The target is a DUF4268 domain-containing protein from Acinetobacter, and the sequence used here may be just one domain of it. The site lies mostly on beta strands, with a few adjoining loops, and mixes aromatic side chains with acidic and other polar ones. The binder is a nanobody.

Target sequence: MDMLSQFTQWVNKQSAIAKQQGFMIEINIHESYFTQIFLDNDEFIAEITFWKNYNLFHVEILSTCSEEHLYINSGEYDPNIKFSDFFSDFLERLQLKNEYDFN

Starting nanobody: QVQLVESGGGLVQPGGSLRLSCVASGFTYYIKQVNWFRQAPGKEREFVAGVFKRFDITYYADSVKGRFTVSRDDAKNTVYLQMNSLKPEDTGVYYCKRNGGYKSGELWGQGTQVTVSS

Predicted starting complex, target first:
């Protein structure tokens, strides 16, 4: 399973958690190119986009009120780090639990 | 306030070419990603092609890959869709869209009709 497909599986799991915390979710899947998730609530407009090309990623968080950038990060994904760990700063800034937060 | 306006559609014979333009106007946030969609009568809107400006990546639906090319002129706030080797199945209304989440609001153009018929 390629990295984009693994990311898509992770996004599906993470989206379920985010919905329980009140986020509105939009997932865009283009199997040959990218998977993208938008996560929005009253405070945040957030995005992760993951590209098959070089496993590039882009993350972005805007304030819903001002639409000013609160967080931006882009680069190449490190396949030696699990997605929940790699994107942990993004999740923390959104006050989202990740898949590791189950008891 | 902010608008996306498509133009360049028309009637063309199979094998022909058209170039669509998507012009952004008004004051707004930086637009980092623009996608082209199309909708044939009685069908759902389907993705065609797009550009992600930060990485300068263009991407395409399988049905148009090799025939369509996305380009841009940032000075004119314009994204182009060059459509070559057009087929009857390319017929539909073509829209450009800024991607965004629910709260930021989707921004769609009004659409431009492309008809490929002999």
């Amino acid at each position: 399973m390629d990295m984009l497909s693994q990311f898509t599986q992770w996004v599906n799991k993470q989206s379920a958690i985010a919905k329980q915390q009140g986020f509105m979710i939009e997932i865009n899947i283009h199997e040959s190119y990218f998977t993208q998730i938008f996560l929005d609530n009253d405070e945040f407009i957030a995005e992760i986009t993951f590209w098959k090309n070089y496993n590039l990623f882009h993350v972005e968080i805007l304030s819903t009120c001002s639409e000013e950038h609160l967080y931006i990060n882009s680069g190449e994904y490190d396949p030696n780090i699990k997605f929940s760990d790699f994107f942990s700063d993004f999740l923390e800034r959104l006050q989202l639990k990740n898949e590791y937060d189950f008891n | 306030q902010v608008q996306l306006v498509e133009s360049g559609g028309g009637l063309v014979q199979p094998g022909g070419s058209l170039r669509l333009s998507c012009v952004a106007s008004g004051f707004t946030y930086y637009i980092k990603q623009v996608n082209w969609f199309r909708q044939a009568p009685g069908k759902e809107r389907e993705f065609v092609a797009g550009v992600f400006k930060r990485f300068d990546i263009t991407y395409y639906a399988d049905s148009v890959k090799g025939r369509f090319t996305v380009s841009r002129d940032d000075a004119k706030n314009t994204v182009y869709l060059q459509m070559n080797s057009l087929k009857p199945e390319d017929t539909g209304v073509y829209y450009c869209k800024r991607n965004g989440g629910y709260k930021s609001g989707e921004l769609w153009g009004q659409g431009t009709q492309v008809t490929v018929s002999s």

Numbering runs sequentially along each chain and follows no antibody scheme. The structures and all changes in binding come from a computational model's assessment of predicted interfaces, so nothing here is measured.

In the starting design, CDR2 lies against an aromatic stretch of the target that includes Tyr33, Phe34, Trp51 and His58. From CDR1, Lys32 forms salt bridges with the target's Glu47 and Glu60, while CDR3 reaches across to target residues Phe38, Asp40 and Ile45.

The first variant, Phe55Leu in CDR2, is predicted to bind worse than the starting design. The phenylalanine rests against the target's Trp51, Leu56, Phe57 and Ser74. Leucine is also hydrophobic, but smaller and without a flat face, which may suit this surface less well. The variant cannot be placed reliably on the target, so that explanation is tentative.

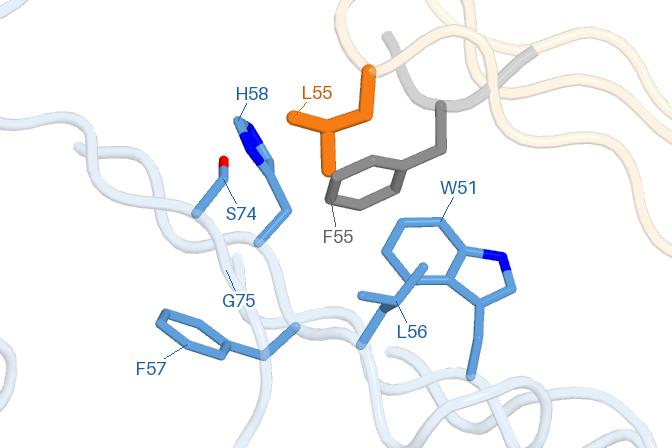
Phe55Leu, with the old side chain in gray, the new one in orange, and target residues including Trp51, Leu56, Phe57 and Ser74 in blue. Throughout, dashed lines are the polar contacts of just the one model drawn; some don't hold up in repeat predictions, and the text doesn't count them.

With Phe52Tyr, also in CDR2, predicted binding is stronger. Phenylalanine packs against the target's Trp51 and His58. Tyrosine keeps the Trp51 contact, adds packing on Glu47 and Thr49, and hydrogen-bonds to Glu47. The likely advantage is that its ring serves the aromatic side of this spot while its hydroxyl serves the polar side. The nanobody's Gly100 also gains a backbone hydrogen bond to the target's Glu26. This becomes the best design so far.

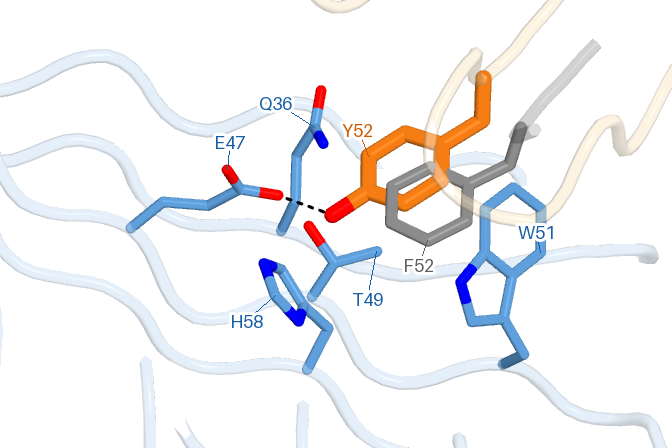
Phe52Tyr beside target residues Glu47, Thr49, Trp51 and His58.

Lys103Ile in CDR3 brings a predicted loss. The lysine's backbone hydrogen-bonds to the target's Asp40, whereas isoleucine only packs against Asp40 and Thr64. A branched side chain may shift the loop enough to break that bond, and it removes a positive charge from an acidic neighborhood. Lysine stays.

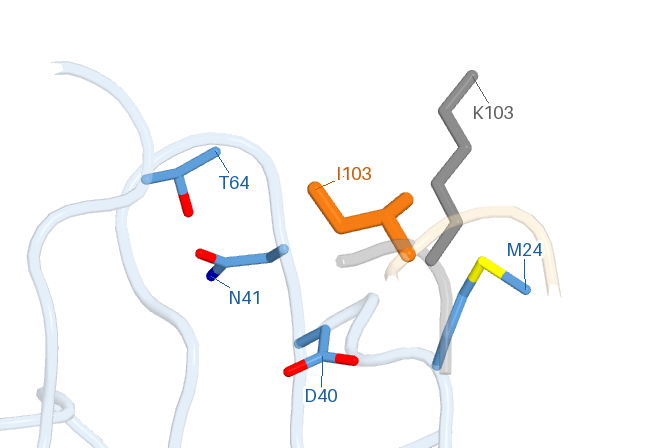
Lys103Ile with the target's Met24, Asp40, Asn41 and Thr64.

Nearby, Gly101Met leaves predicted binding about the same. Glycine only grazes the target's Asp40 and Ile45, and methionine extends that light contact to Phe38 and Leu62 without settling against any of them. There seems to be room for the extra bulk but no snug fit, and the substitution is not kept.

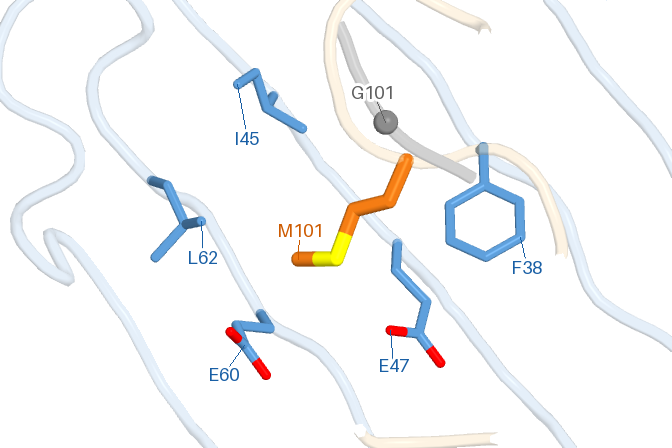
Gly101Met near target residues Phe38, Ile45 and Leu62.

Tyr59Gly in CDR2 is expected to reduce affinity. The tyrosine lies against the target's Tyr33, Phe34 and Trp51, and glycine retains only a faint contact with Tyr33. Other nanobody residues pick up some packing, including framework Phe47 on the target's Tyr33, but apparently too little to replace the ring. The nanobody's Gln33 also loses its hydrogen bond to the target's Gln36. Tyrosine is retained.

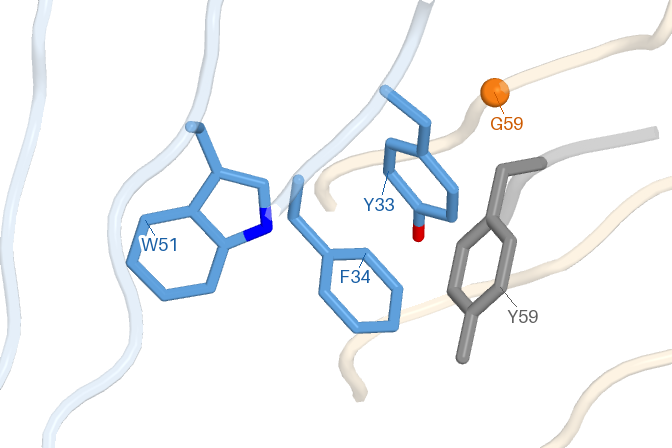
Tyr59Gly at the target's Tyr33, Phe34 and Trp51.

At the same position, Tyr59Leu is predicted to bind much worse and is set aside. No dependable pose emerges, so we cannot say what becomes of the tyrosine's contacts. The result suggests that hydrophobic bulk alone does not satisfy this aromatic cluster.

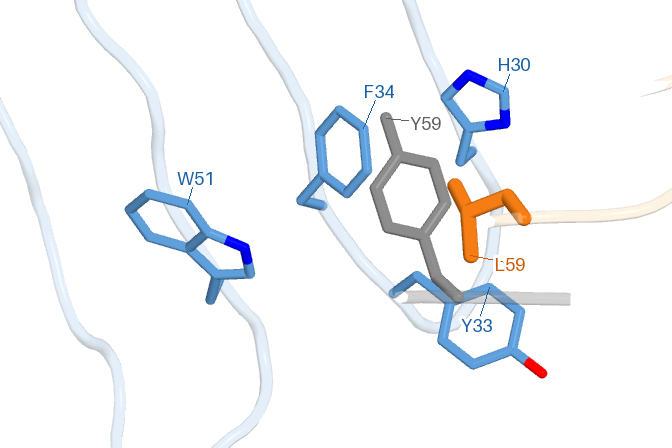
Tyr59Leu with target residues His30, Tyr33, Phe34 and Trp51.

Predicted binding is weaker with Phe55Tyr. In the best design so far, Phe55 packs on the target's His58 and Ser74. Tyrosine keeps His58 and hydrogen-bonds to it, but gives up Ser74. The new bond may not repay the lost packing and the cost of taking a hydroxyl out of water, so phenylalanine stays.

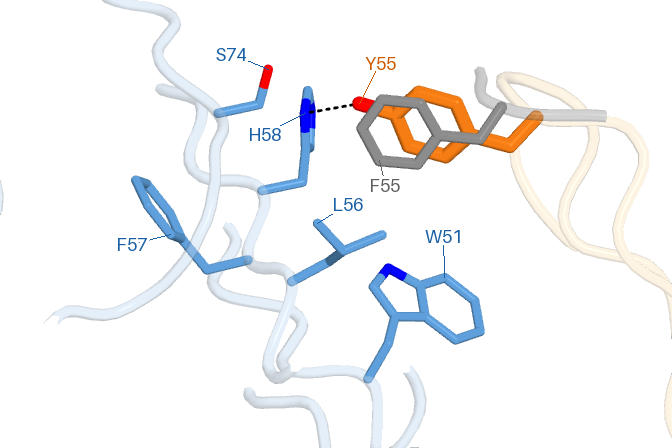
Phe55Tyr among target residues Trp51, Leu56, His58 and Ser74.

Asn99Asp in CDR3 gives a large predicted loss and is dropped. Asparagine hydrogen-bonds to the target's Gln36 and packs on Phe38. Aspartate has nearly the same shape and keeps the packing, but it loses the hydrogen bond and places a negative charge near the target's Glu26. The backbone bond from the nanobody's Gly100 to Glu26 disappears too. Repulsion and the loss of the amide donor are the probable causes.

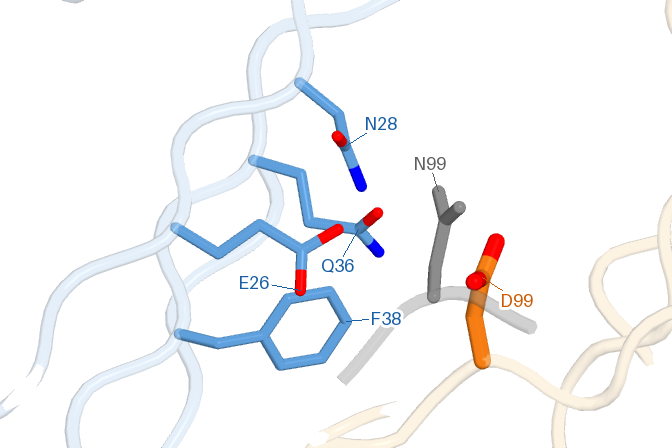
Asn99Asp with the target's Glu26, Asn28, Gln36 and Phe38.

In CDR1, Thr28Leu makes no appreciable difference to predicted binding. Both side chains merely brush the target's Glu67, so the larger hydrophobic group appears to find nothing to bury itself against. Threonine remains.

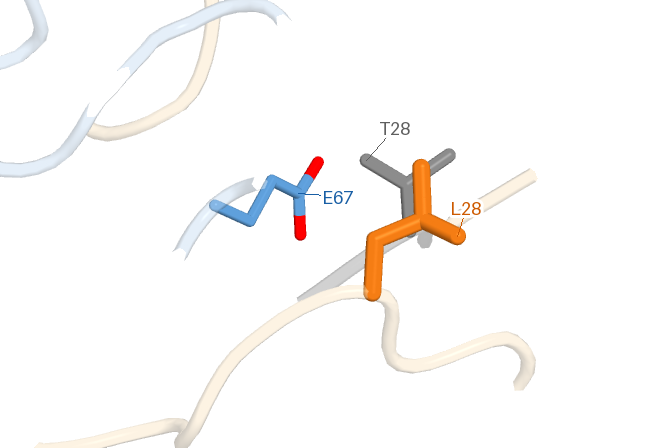
Thr28Leu near the target's Glu67.

Arg54Tyr in CDR2 is predicted to bind much better. Arginine packs on the target's His58 and Ile72 and hydrogen-bonds to His58, while tyrosine keeps the packing without that bond. Around it, the nanobody's Tyr52 comes to rest on His58, and Phe55 moves from His58 toward the target's Gly75. A rigid ring may fit here better than a flexible, charged chain. Still, the contacts do not fully explain so large a predicted gain, especially as a salt bridge from the nanobody's Lys97 to the target's Glu26 is lost. The best design so far now carries Phe52Tyr/Arg54Tyr.

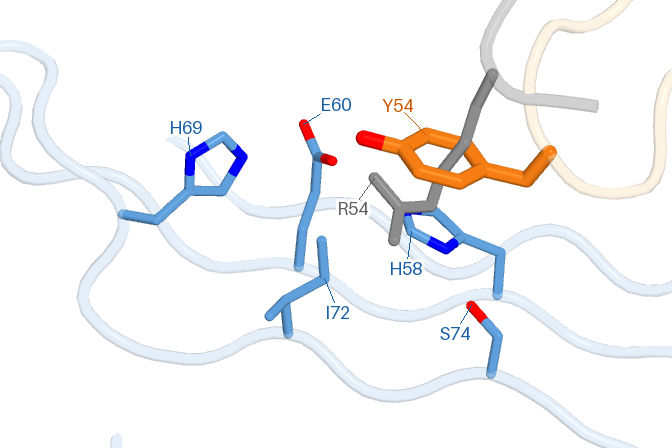
Arg54Tyr beside target residues His58, Glu60, Ile72 and Ser74.

Predicted binding is essentially unchanged by Tyr29Ser in CDR1. Tyrosine and serine each make only glancing contact with the target's Glu67, which suggests that this ring contributes little to the interface. The substitution is not carried forward.

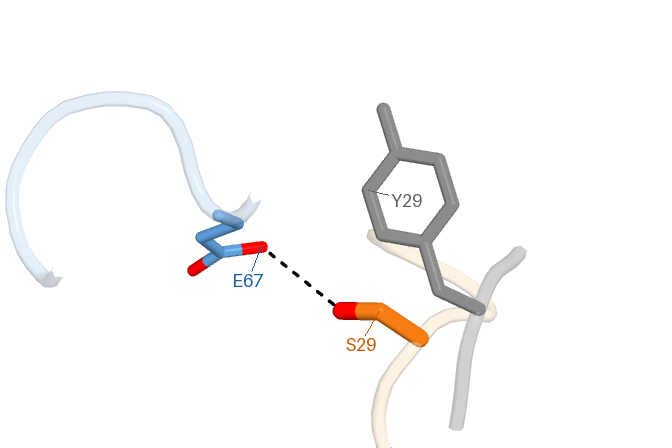
Tyr29Ser near the target's Glu67.

Tyr59Phe is predicted to bind worse. Phenylalanine keeps the packing on the target's Tyr33, Phe34 and Trp51, so the ring's own contacts do not explain the result. The missing hydroxyl may matter indirectly, since the nanobody's Phe55 shifts from the target's Gly75 to Phe57. Tyrosine again stays.

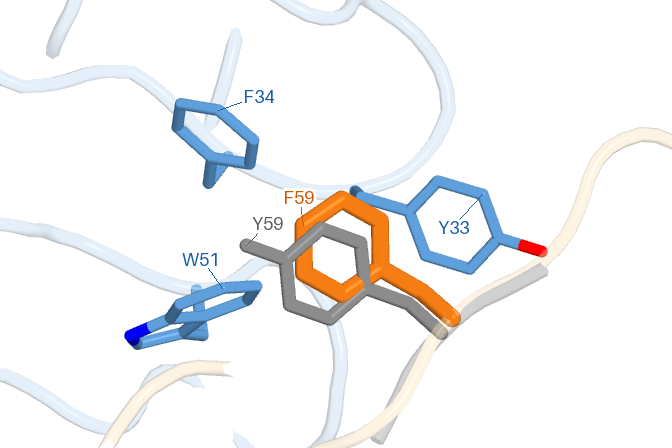
Tyr59Phe against the target's Tyr33, Phe34 and Trp51.

Gln33Val in CDR1 is expected to reduce affinity sharply and is not kept. The nanobody's glutamine hydrogen-bonds to the target's Gln36, which valine scarcely reaches. A short, nonpolar side chain cannot replace that bond and probably leaves the target's amide less well satisfied within the interface.

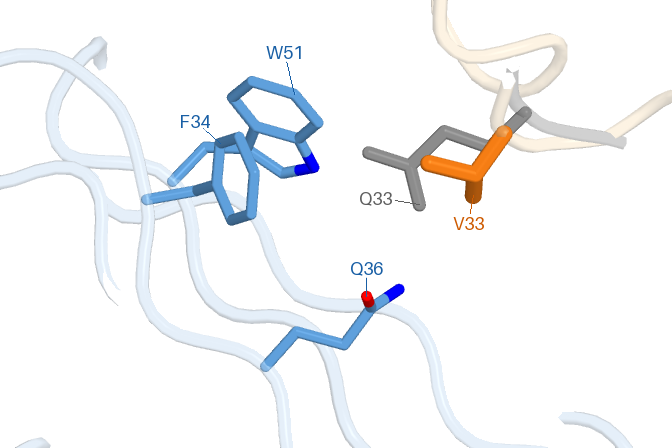
Gln33Val with target residues Phe34, Gln36 and Trp51.

With Tyr54Gly, predicted binding is much weaker. The packing on the target's His58 and Ile72 goes, and glycine makes no lasting contact in its place. The nanobody's Phe55 moves onto the target's Trp51 and Phe57 without making up the difference. This supports the idea that the ring at position 54 contributes directly, though glycine may also loosen the loop. Tyrosine is retained.

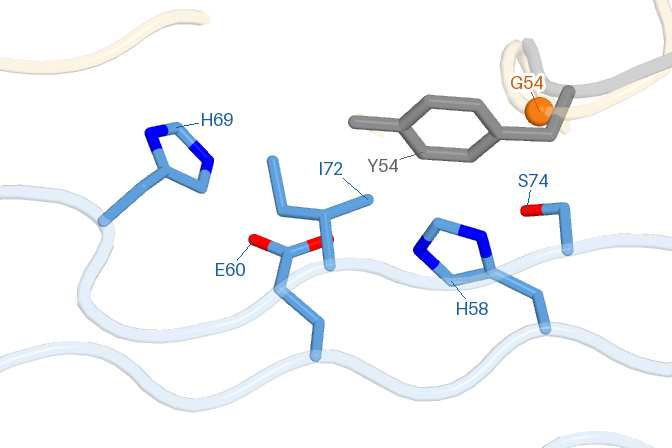
Tyr54Gly beside the target's His58, Glu60, His69 and Ile72.

Glu106Asn in CDR3 produces neither a predicted gain nor a loss. Glutamate sits near the like-charged Glu26 of the target, and asparagine removes that pairing while only skimming Glu26 and Asn28. The repulsion is presumably mild, perhaps screened by water, and glutamate remains.

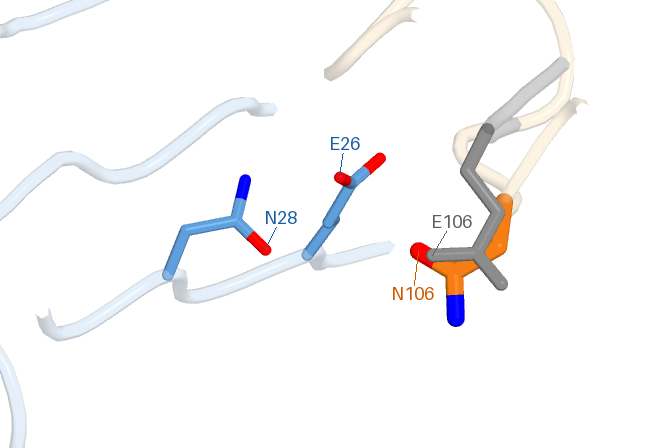
Glu106Asn near target residues Glu26 and Asn28.

Tyr59Arg leads to a large predicted loss and is discarded. Arginine keeps contact with the target's Tyr33 but not with Phe34 or Trp51. The nanobody's Phe47 also leaves the target's His30, and Tyr52 loses its packing on Thr49 and His58. Arginine can stack on aromatic rings, but here it seems unable to reproduce the tyrosine's fit.

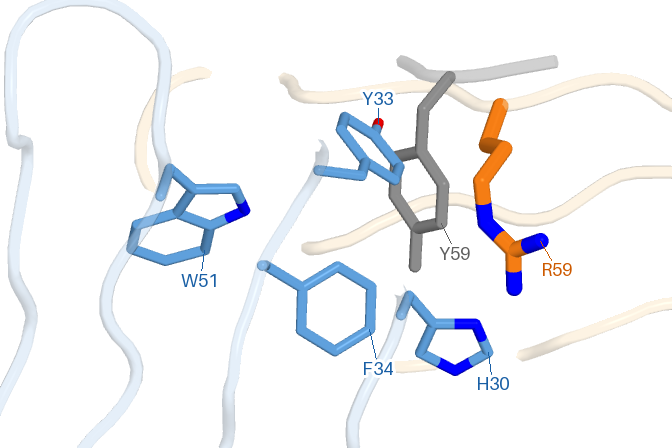
Tyr59Arg with the target's His30, Tyr33, Phe34 and Trp51.

Tyr59Ala is likewise predicted to bind much worse and is not kept. Of the target's aromatic cluster, alanine reaches only Tyr33, and the nanobody's Tyr52 loses both its hydrogen bond and its packing with the target's Thr49. The ring at position 59 may therefore help position the rest of CDR2. The contacts do not show why glycine, tried on an earlier design, has a smaller predicted cost.

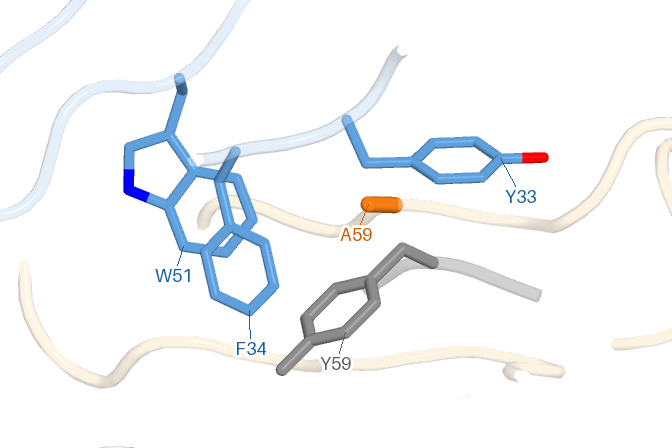
Tyr59Ala at target residues Tyr33, Phe34 and Trp51.

Tyr30Arg in CDR1 is predicted to bind about as well as the best design so far. Neither side chain holds a contact with the target, so the added positive charge apparently finds no partner. Tyrosine stays.

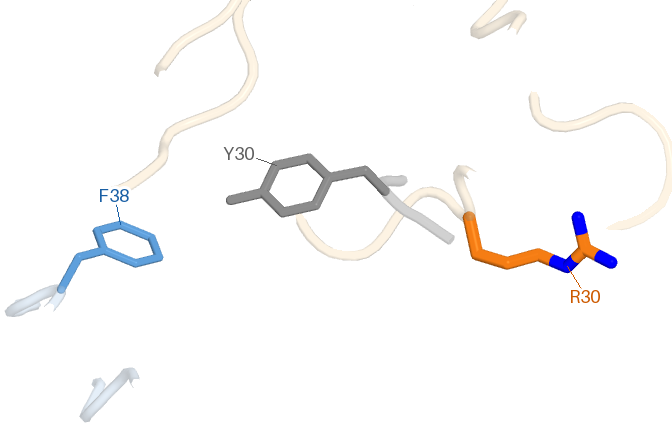
Tyr30Arg shown with the target's Phe38.

The best design overall is Phe52Tyr/Arg54Tyr. It is predicted to bind much better than the starting nanobody, although confidence in its modelled interface is only moderate.

Final nanobody: QVQLVESGGGLVQPGGSLRLSCVASGFTYYIKQVNWFRQAPGKEREFVAGVYKYFDITYYADSVKGRFTVSRDDAKNTVYLQMNSLKPEDTGVYYCKRNGGYKSGELWGQGTQVTVSS

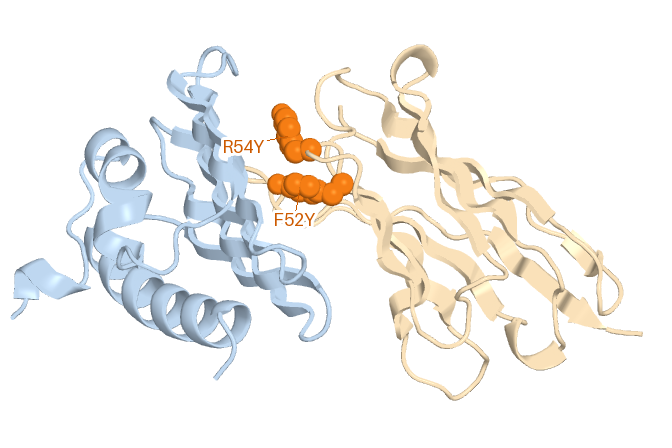
The whole final complex, with the target in pale blue, the nanobody in pale orange and the substituted side chains, Tyr52 and Tyr54, as orange spheres.

Against this target, the predictions favor an aromatic CDR2 with each ring matched to its surroundings. Position 52 suits tyrosine, which packs on the target's Trp51 and His58 while hydrogen-bonding to Glu47 and Thr49. Position 54 suits tyrosine against the target's His58 and Ile72, and position 55 prefers phenylalanine to either leucine or tyrosine. At position 59, facing the target's Tyr33, Phe34 and Trp51, tyrosine fares better than every replacement tried, even phenylalanine.

Outside CDR2, the predictions favor neutral amides, Gln33 and Asn99, to hydrogen-bond with the target's Gln36, and lysine over isoleucine at position 103. The nanobody's Lys32 pairs with the target's Glu47 and Glu60 in both the starting and final designs, though no variant tests it. The substitutions tried at nanobody positions 28, 29, 30, 101 and 106 make little predicted difference. The changes to avoid are stripping rings from CDR2, removing the hydrogen-bond partners of the target's Gln36, and putting a negative charge at position 99, close to the target's Glu26.